The target is SH3 domain-binding glutamic acid-rich, a protein from Arachnida.

Target sequence: MTIKVYISGISGNHEIRKQQQRVLFILSSLKIDFEVIDITEMGKENEREFMRTQCKLHNKPNPLPPQVFNEDDYCGDYEDFESANEDDQLRPFLKLGSGKISHGGNGMCEDSKETNQILSNVETGESEALKA

Starting nanobody, numbered sequentially along the chain: QVQLQESGGGLVQAGGSLRLSCAASGSIKDNDLVGWYRQAPGKQREFVAISIGDGTSYAGSVKGRFTISRDNAKNTVYLQMNSLEPEDTAVYYCNVQDDDGGYWGQGTQVTVSA

Predicted structure:
């Protein structure tokens, strides 16, 4: 399983750059393998549309980078990632069902059953443009 | 503002190796996002590799052949390129994203002959 982070590699928006940097740094610190998808590159139109569609299906109508996926399964945006990290719930948030828990070894908030989170986030919405 | 200078490019035979270096004029911190991109003649720039902290990510076409590394004490980013193929021919660019902005070098040419 590979965590995919959709980013804007040439964003002029300082906040987006900081958020992307923080997400990737946290993943690296926890030894979680990741792949980066830069949606601002020419020829990445399919990947950009996939990200937008999945985010919209999960009540994120104006998706801005960074957006976090486990393979093709949507995990959340920066606020969701940061909240999960603060709550010691990052591995369940990333849908990583086994392995070391990133913060503590005593609590097992295991909800790695892959289908349940789709049902809670299926709604419509609008999004701000991915324009930087 | 950080200035970046790539070096180590050149002409190499297929199957050969090169090591690219990228010297930064300022500090590279552990949480700075550093990377390599490349652009072949007539093609769009494409992602090659990134590094942040202990984490790395590679384009599928270079996995297993290229290794990004960094030496923050020397403010230098490296790209070790092994098993080079003619399709790797491109200008290679270093990129650094720190708390203040994103910066690019001017590029170094890599040419892989069959």
């Amino acid at each position: 399983m590979t965590i995919k982070v959709y980013i804007s590699g040439i964003s002029g928006n300082h906040e987006i750059r900081k958020q992307q940097q923080r997400v990737l740094f946290i993943l690296s610190s926890l030894k979680i393998d990741f792949e980066v998808i830069d949606i601002t590159e020419m020829g990445k139109e399919n990947e950009r549309e996939f990200m937008r569609t999945q985010c919209k299906l999960h009540n994120k109508p104006n998706p801005l980078p960074p957006q976090v996926f486990n393979e093709d399964d949507y995990c959340g945006d920066y606020e969701d990632f940061e909240s999960a990290n603060e709550d010691d719930q990052l591995r369940p948030f990333l849908k990583l069902g086994s392995g070391k828990i990133s913060h503590g070894g005593n609590g097992m908030c295991e909800d790695s059953k892959e289908t349940n989170q789709i049902l809670s986030n299926v709604e419509t919405g609008e999004s701000e443009a991915l324009k930087a | 503002q950080v200035q970046l200078q790539e070096s180590g490019g050149g002409l190499v035979q297929a199957g050969g190796s090169l090591r690219l270096s990228c010297a930064a004029s300022g500090s590279i911190k552990d949480n700075d996002l550093v990377g390599w991109y490349r652009q072949a003649p007539g093609k769009q720039r494409e992602f090659v590799a990134i590094s942040i902290g202990d984490g790395t990510s590679y384009a599928g076409s270079v996995k297993g052949r290229f290794t990004i590394s960094r030496d923050n004490a020397k403010n230098t980013v490296y790209l070790q390129m092994n098993s080079l193929e003619p399709e790797d021919t491109a200008v290679y660019y270093c990129n650094v994203q720190d708390d203040d902005g994103g910066y690019w070098g001017q590029g170094t040419q890599v040419t892989v002959s069959a």

All structures and binding outcomes here are computer predictions, not measurements.

## Design 1

Taken together, are I50V, T56D and G101L predicted to enhance affinity, reduce it or leave it unchanged?

They are predicted to reduce it. The first two mutations lie in CDR2 and the third in CDR3. Neither this variant nor the starting design has a reliable pose, so contacts cannot explain the drop. The start remains the incumbent, the best design so far.

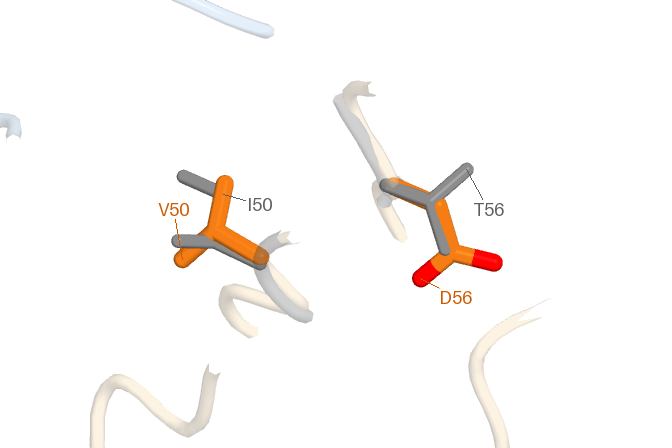
I50V and T56D are overlaid, with old side chains gray and new ones orange; no target residue, otherwise blue, is near enough to appear. The close-ups each come from a single predicted structure, whose polar contacts are dashed; the text goes by what most predictions agree on, which may be fewer bonds.

## Design 2

Following D30E, D99E and G101K, how does predicted binding compare with the incumbent's?

It is predicted to be worse. Two acidic side chains lengthen, in CDR1 and CDR3, and CDR3 gains a positive charge. There is still no dependable pose to interpret, and the mutations are dropped.

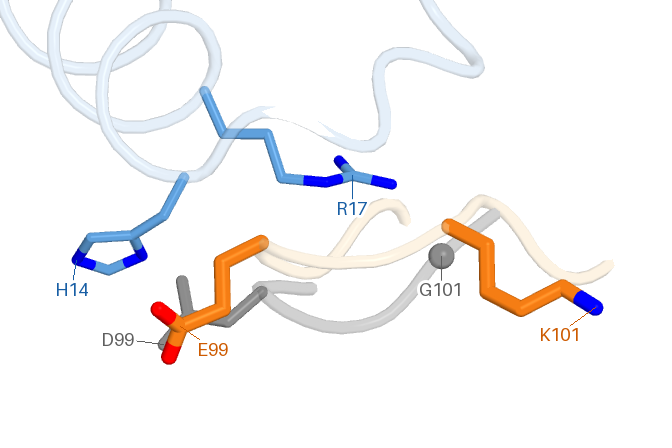
D99E and G101K are overlaid near target His14 and Arg17.

## Design 3

Is a variant with D30S, D99Y and G101V predicted to bind more tightly than the incumbent?

No, less tightly, by prediction. The same three positions now carry uncharged residues, but the placement stays uncertain and offers no explanation. The incumbent stands.

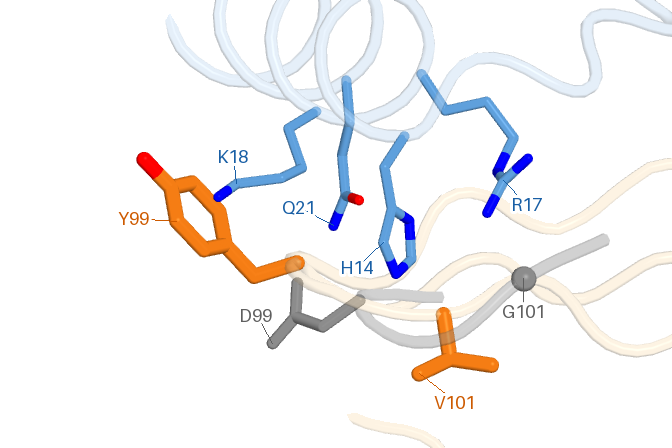
D99Y and G101V appear with target His14, Arg17, Lys18 and Gln21.

## Design 4

Would G55S be expected to weaken binding or strengthen it?

Strengthen it, the prediction says. A credible pose emerges, in which CDR2 Ser55 hydrogen-bonds to target Ser28 and rests against both that residue and Phe34. Serine supplies a hydroxyl that glycine lacks and restricts the backbone, and either could help seat the loop. This design becomes the incumbent.

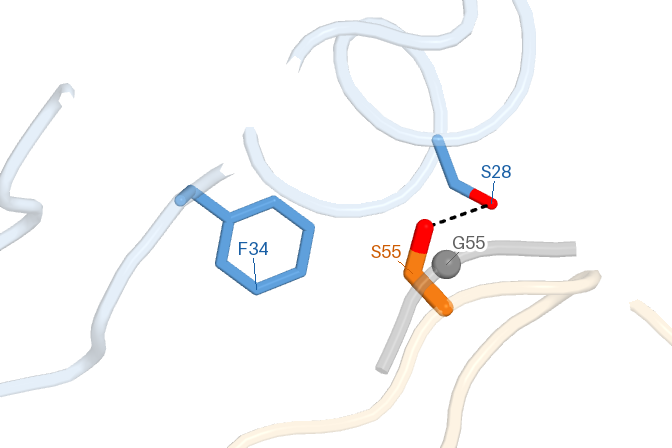
G55S is shown beside target Ser28 and Phe34.

## Design 5

Is predicted binding enhanced by D99G?

No, it is predicted to be essentially unaltered. In CDR3, Asp99 only grazes target His14, Lys18 and Gln21, while Gly99 makes a backbone hydrogen bond to Gln21. The acidic side chain seems to contribute little, or the new bond offsets its loss. The incumbent keeps Asp99.

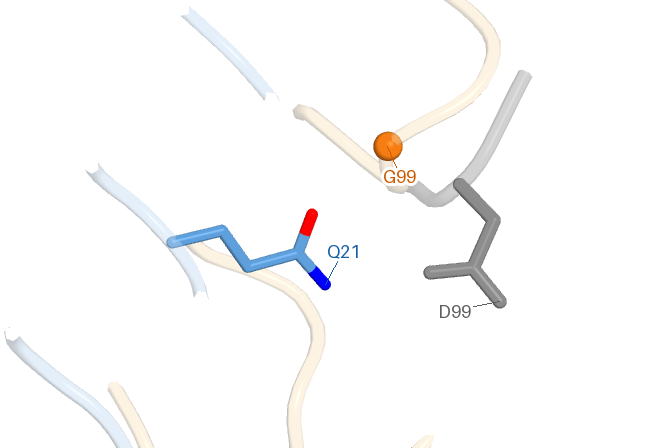
D99G is overlaid next to target Gln21.

## Design 6

Are N31L and G53L bad news for predicted binding?

Yes, predicted binding suffers badly. In the incumbent, CDR1 Asn31 lies against target Phe25 and bonds through its backbone to Gln21, while CDR2 Gly53 brushes Phe25 and Ser28. With both leucines, the pose becomes unreliable. This design cannot separate their effects, and the pair is discarded.

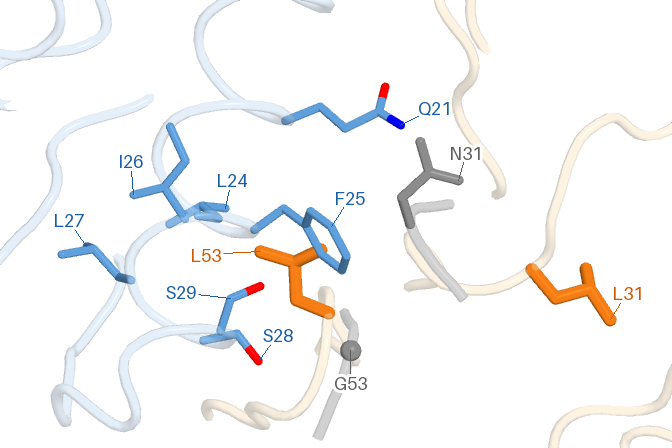
N31L and G53L are laid onto the earlier pose along target Gln21 and Leu24 through Ser29.

## Design 7

Is the predicted effect of N31R with D32A affinity-enhancing, affinity-reducing or neutral?

It is predicted to be affinity-enhancing. The CDR1 contacts hardly change: Arg31 retains the backbone bond to target Gln21 and the packing on Phe25, and Ala32, like Asp32, just skims Gln21. In CDR3, however, the binder's Gln97 gains a hydrogen bond to target Arg17. The benefit may therefore be indirect, and neither mutation can claim it alone. Both enter the incumbent.

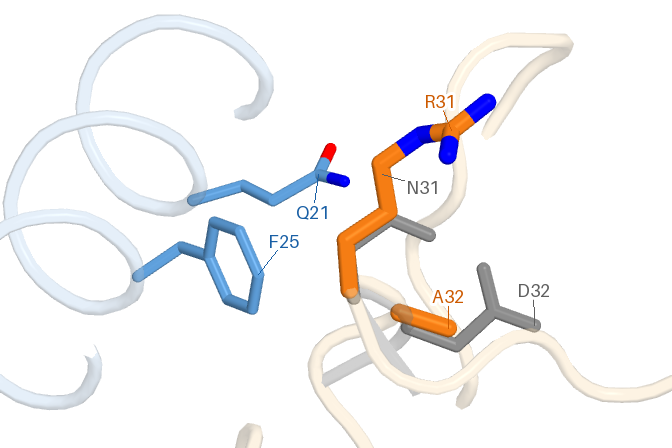
N31R and D32A appear with target Gln21 and Phe25.

## Design 8

After D30E, N95Y and D98R, how does the binder compare with the incumbent in predicted binding?

It is predicted to bind far worse, with no trustworthy pose. The binder's Asp30 and Asp98 only lightly touch target Phe25 and Gln21, respectively, but its Asn95 hydrogen-bonds to Arg17. A bulky tyrosine may disrupt that bond, and Arg98 brings positive charge toward a basic stretch of helix. The cause is unresolved, and none is kept.

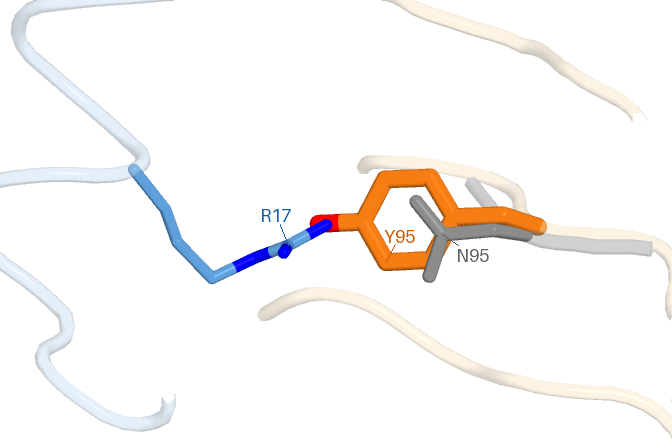
N95Y is laid onto the earlier pose beside target Arg17.

## Design 9

Does the prediction show tighter binding with I50W and S55R?

No, predicted binding is much looser, and the pose is no longer credible. In the incumbent's CDR2, Ile50 sits against Val36 on a target strand, and Ser55 fits against target Ser28 and Phe34. Both replacements are much larger, so crowding is plausible at either site. The incumbent stays.

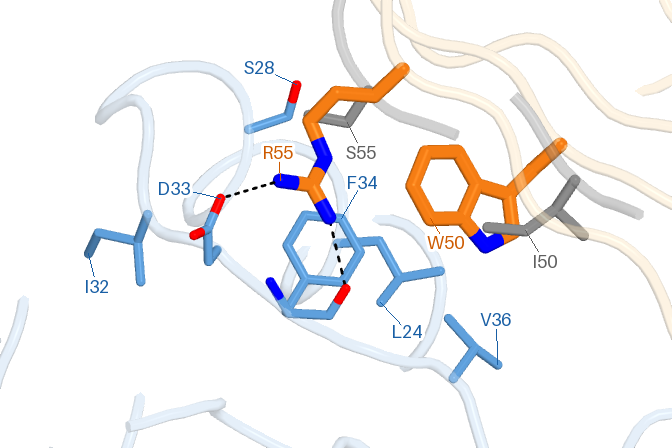
I50W and S55R are shown with target Leu24, Ser28, Phe34 and Val36.

## Design 10

Would A32V, L33I and D54Q give weaker or stronger predicted binding?

Much weaker, according to the prediction. The binder's Val32 remains marginal at target Gln21. Ile33 keeps Leu33's packing on Gln21 but loses target Leu24, perhaps because it branches nearer the backbone. Gln54 preserves the backbone bond to target Ser28 but, being neutral, forfeits Asp54's salt bridge with target Lys31. The binder's Gln97 also loses its bond and packing with Arg17. Any of these losses could matter, and the design is set aside.

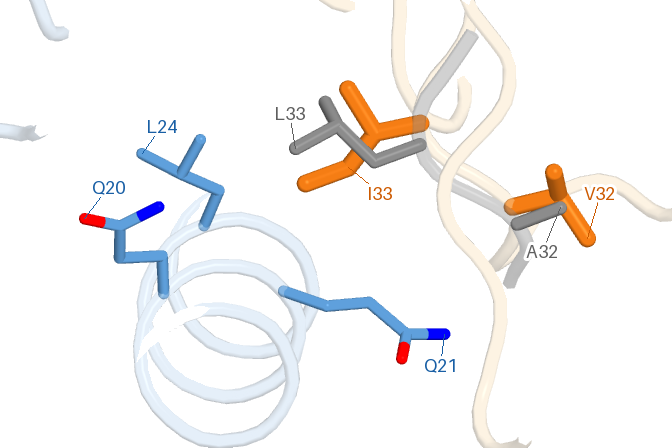
A32V and L33I appear near target Gln20, Gln21 and Leu24.

## Design 11

Do R31D and D99P enhance predicted binding?

No, it is predicted to diminish. The binder's Asp31 still bonds through its backbone to target Gln21 and lies on Phe25, but Pro99 has no consistent contact, and Gln97 loses its hydrogen bond to target Arg17. Since removing Asp99's side chain was tolerated earlier, proline's rigidity or the charge reversal at 31 is a likelier cause. Neither is adopted.

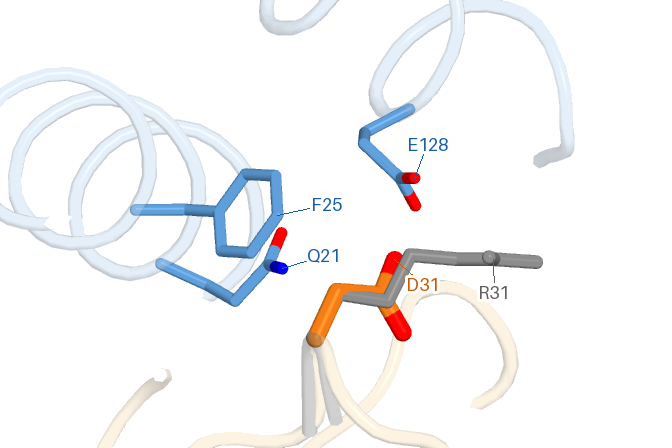
R31D is overlaid with target Gln21, Phe25 and Glu128.

## Design 12

Do D30G, L33F and D99S spell trouble for predicted binding?

Yes, predicted binding falls steeply, and no reliable pose remains. Both binder aspartates are peripheral, whereas Leu33 nestles against target Gln21 and Leu24. A rigid aromatic ring may fit poorly there, though it is not tested alone. The incumbent is unchanged.

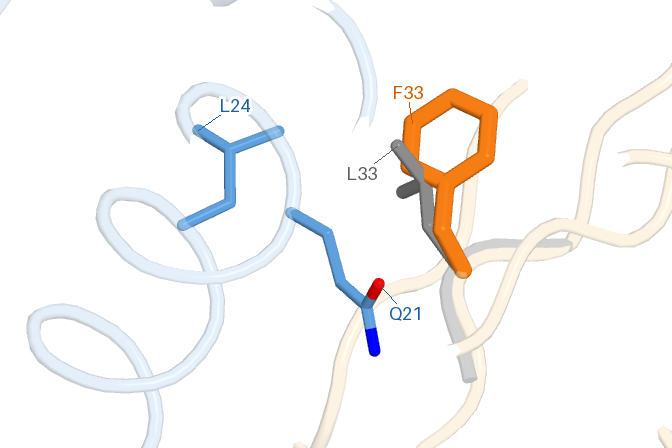
L33F is laid onto the earlier pose against target Gln21 and Leu24.

## Design 13

How should I28L, D30Y and G53L be classed for predicted affinity: enhancing, reducing or neutral?

Enhancing, by prediction. Binder position 28 makes no lasting contact with either side chain. Tyr30 packs against target Phe25, which Asp30 merely grazed, and Leu53 turns glycine's faint contacts into packing on target Phe25, Ser28 and Ser29. Framework Phe47 also gains contact with target Val36. Covering the Phe25 ring with nonpolar surface plausibly outweighs two losses: the binder's Ile52 leaves Gln21, and its Asp54 gives up the backbone bond to Ser28.

All three mutations join the incumbent. G53L also appeared in Design 6, so that setback probably reflects N31L or the different surrounding residues.

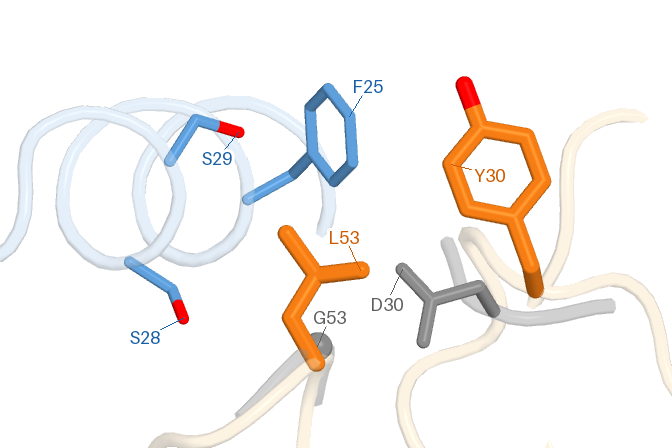
D30Y and G53L are shown with target Phe25, Ser28 and Ser29.

## Design 14

With L33S, I52T and Q97W, how does predicted binding compare with the incumbent's?

It is predicted to be far worse, and the placement becomes uncertain. The binder's Leu33 and Ile52 together cover target Leu24, also reaching Gln21 and Phe25, respectively, and smaller polar residues probably cover this patch poorly. Tryptophan replaces the Gln97 amide, which bonds to target Arg17. The blame cannot be divided, and none is retained.

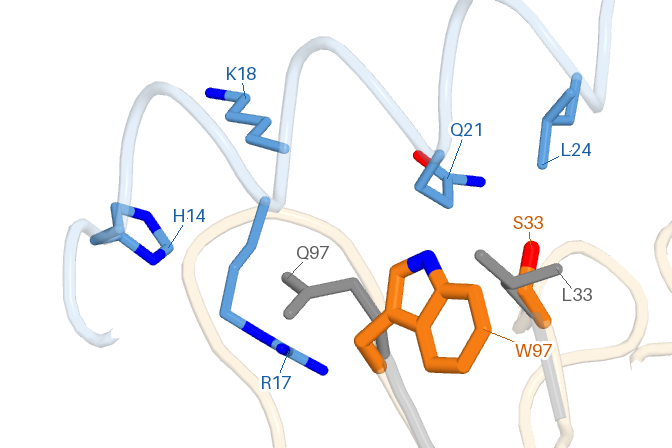
Q97W and L33S are laid onto the earlier pose near target Arg17, Gln21 and Leu24.

## Design 15

Is the S57G and G102E variant predicted to bind more tightly?

No, far less tightly in the prediction, and without a dependable pose. CDR2 Ser57 rests on target Val36 and hydrogen-bonds to its backbone, and glycine removes that side chain. CDR3 Gly102 only skims target Arg17. Glutamate might complement that charge, but any benefit is hidden in this pairing. Both mutations are dropped.

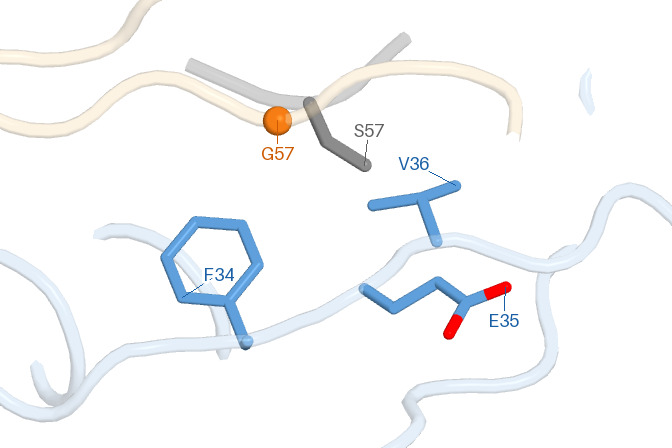
S57G is shown beside target Phe34, Glu35 and Val36.

## What the predictions favor

The best overall is Design 13, carrying I28L, D30Y, N31R, D32A, G53L and G55S. It is predicted to bind far better than the start, with moderate confidence in its interface.

Final sequence: QVQLQESGGGLVQAGGSLRLSCAASGSLKYRALVGWYRQAPGKQREFVAISILDSTSYAGSVKGRFTISRDNAKNTVYLQMNSLEPEDTAVYYCNVQDDDGGYWGQGTQVTVSA

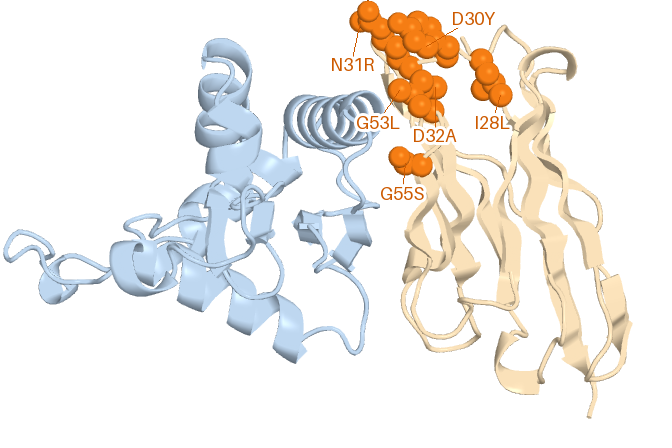
The final complex shows the target in pale blue and the binder in pale orange, with mutated side chains as orange spheres.

Along the target's helix, the predictions favor nonpolar cover for Leu24 and Phe25: aromatic Tyr30 and aliphatic Leu33, Ile52 and Leu53, with Arg31 also lying on Phe25. Around this patch they favor matched polar groups, with the amides of binder Asn95 and Gln97 meeting target Arg17, and acidic Asp54 meeting target Lys31. Small hydroxyl side chains suit binder positions 55 and 57, which bond to target Ser28 and the Val36 backbone. Binder Ile50 and Phe47 pack on Val36, while framework Tyr37, Arg45 and Trp104 cover target Gly9 and Ile10.

The predictions discourage bulky replacements at binder positions 50, 55, 95 and 97, reshaping Leu33, shrinking Ile52, and removing the Asp54 charge or Ser57 hydroxyl. These warnings all come from combined mutations, and Ser55 is the only predicted gain isolated by a single change.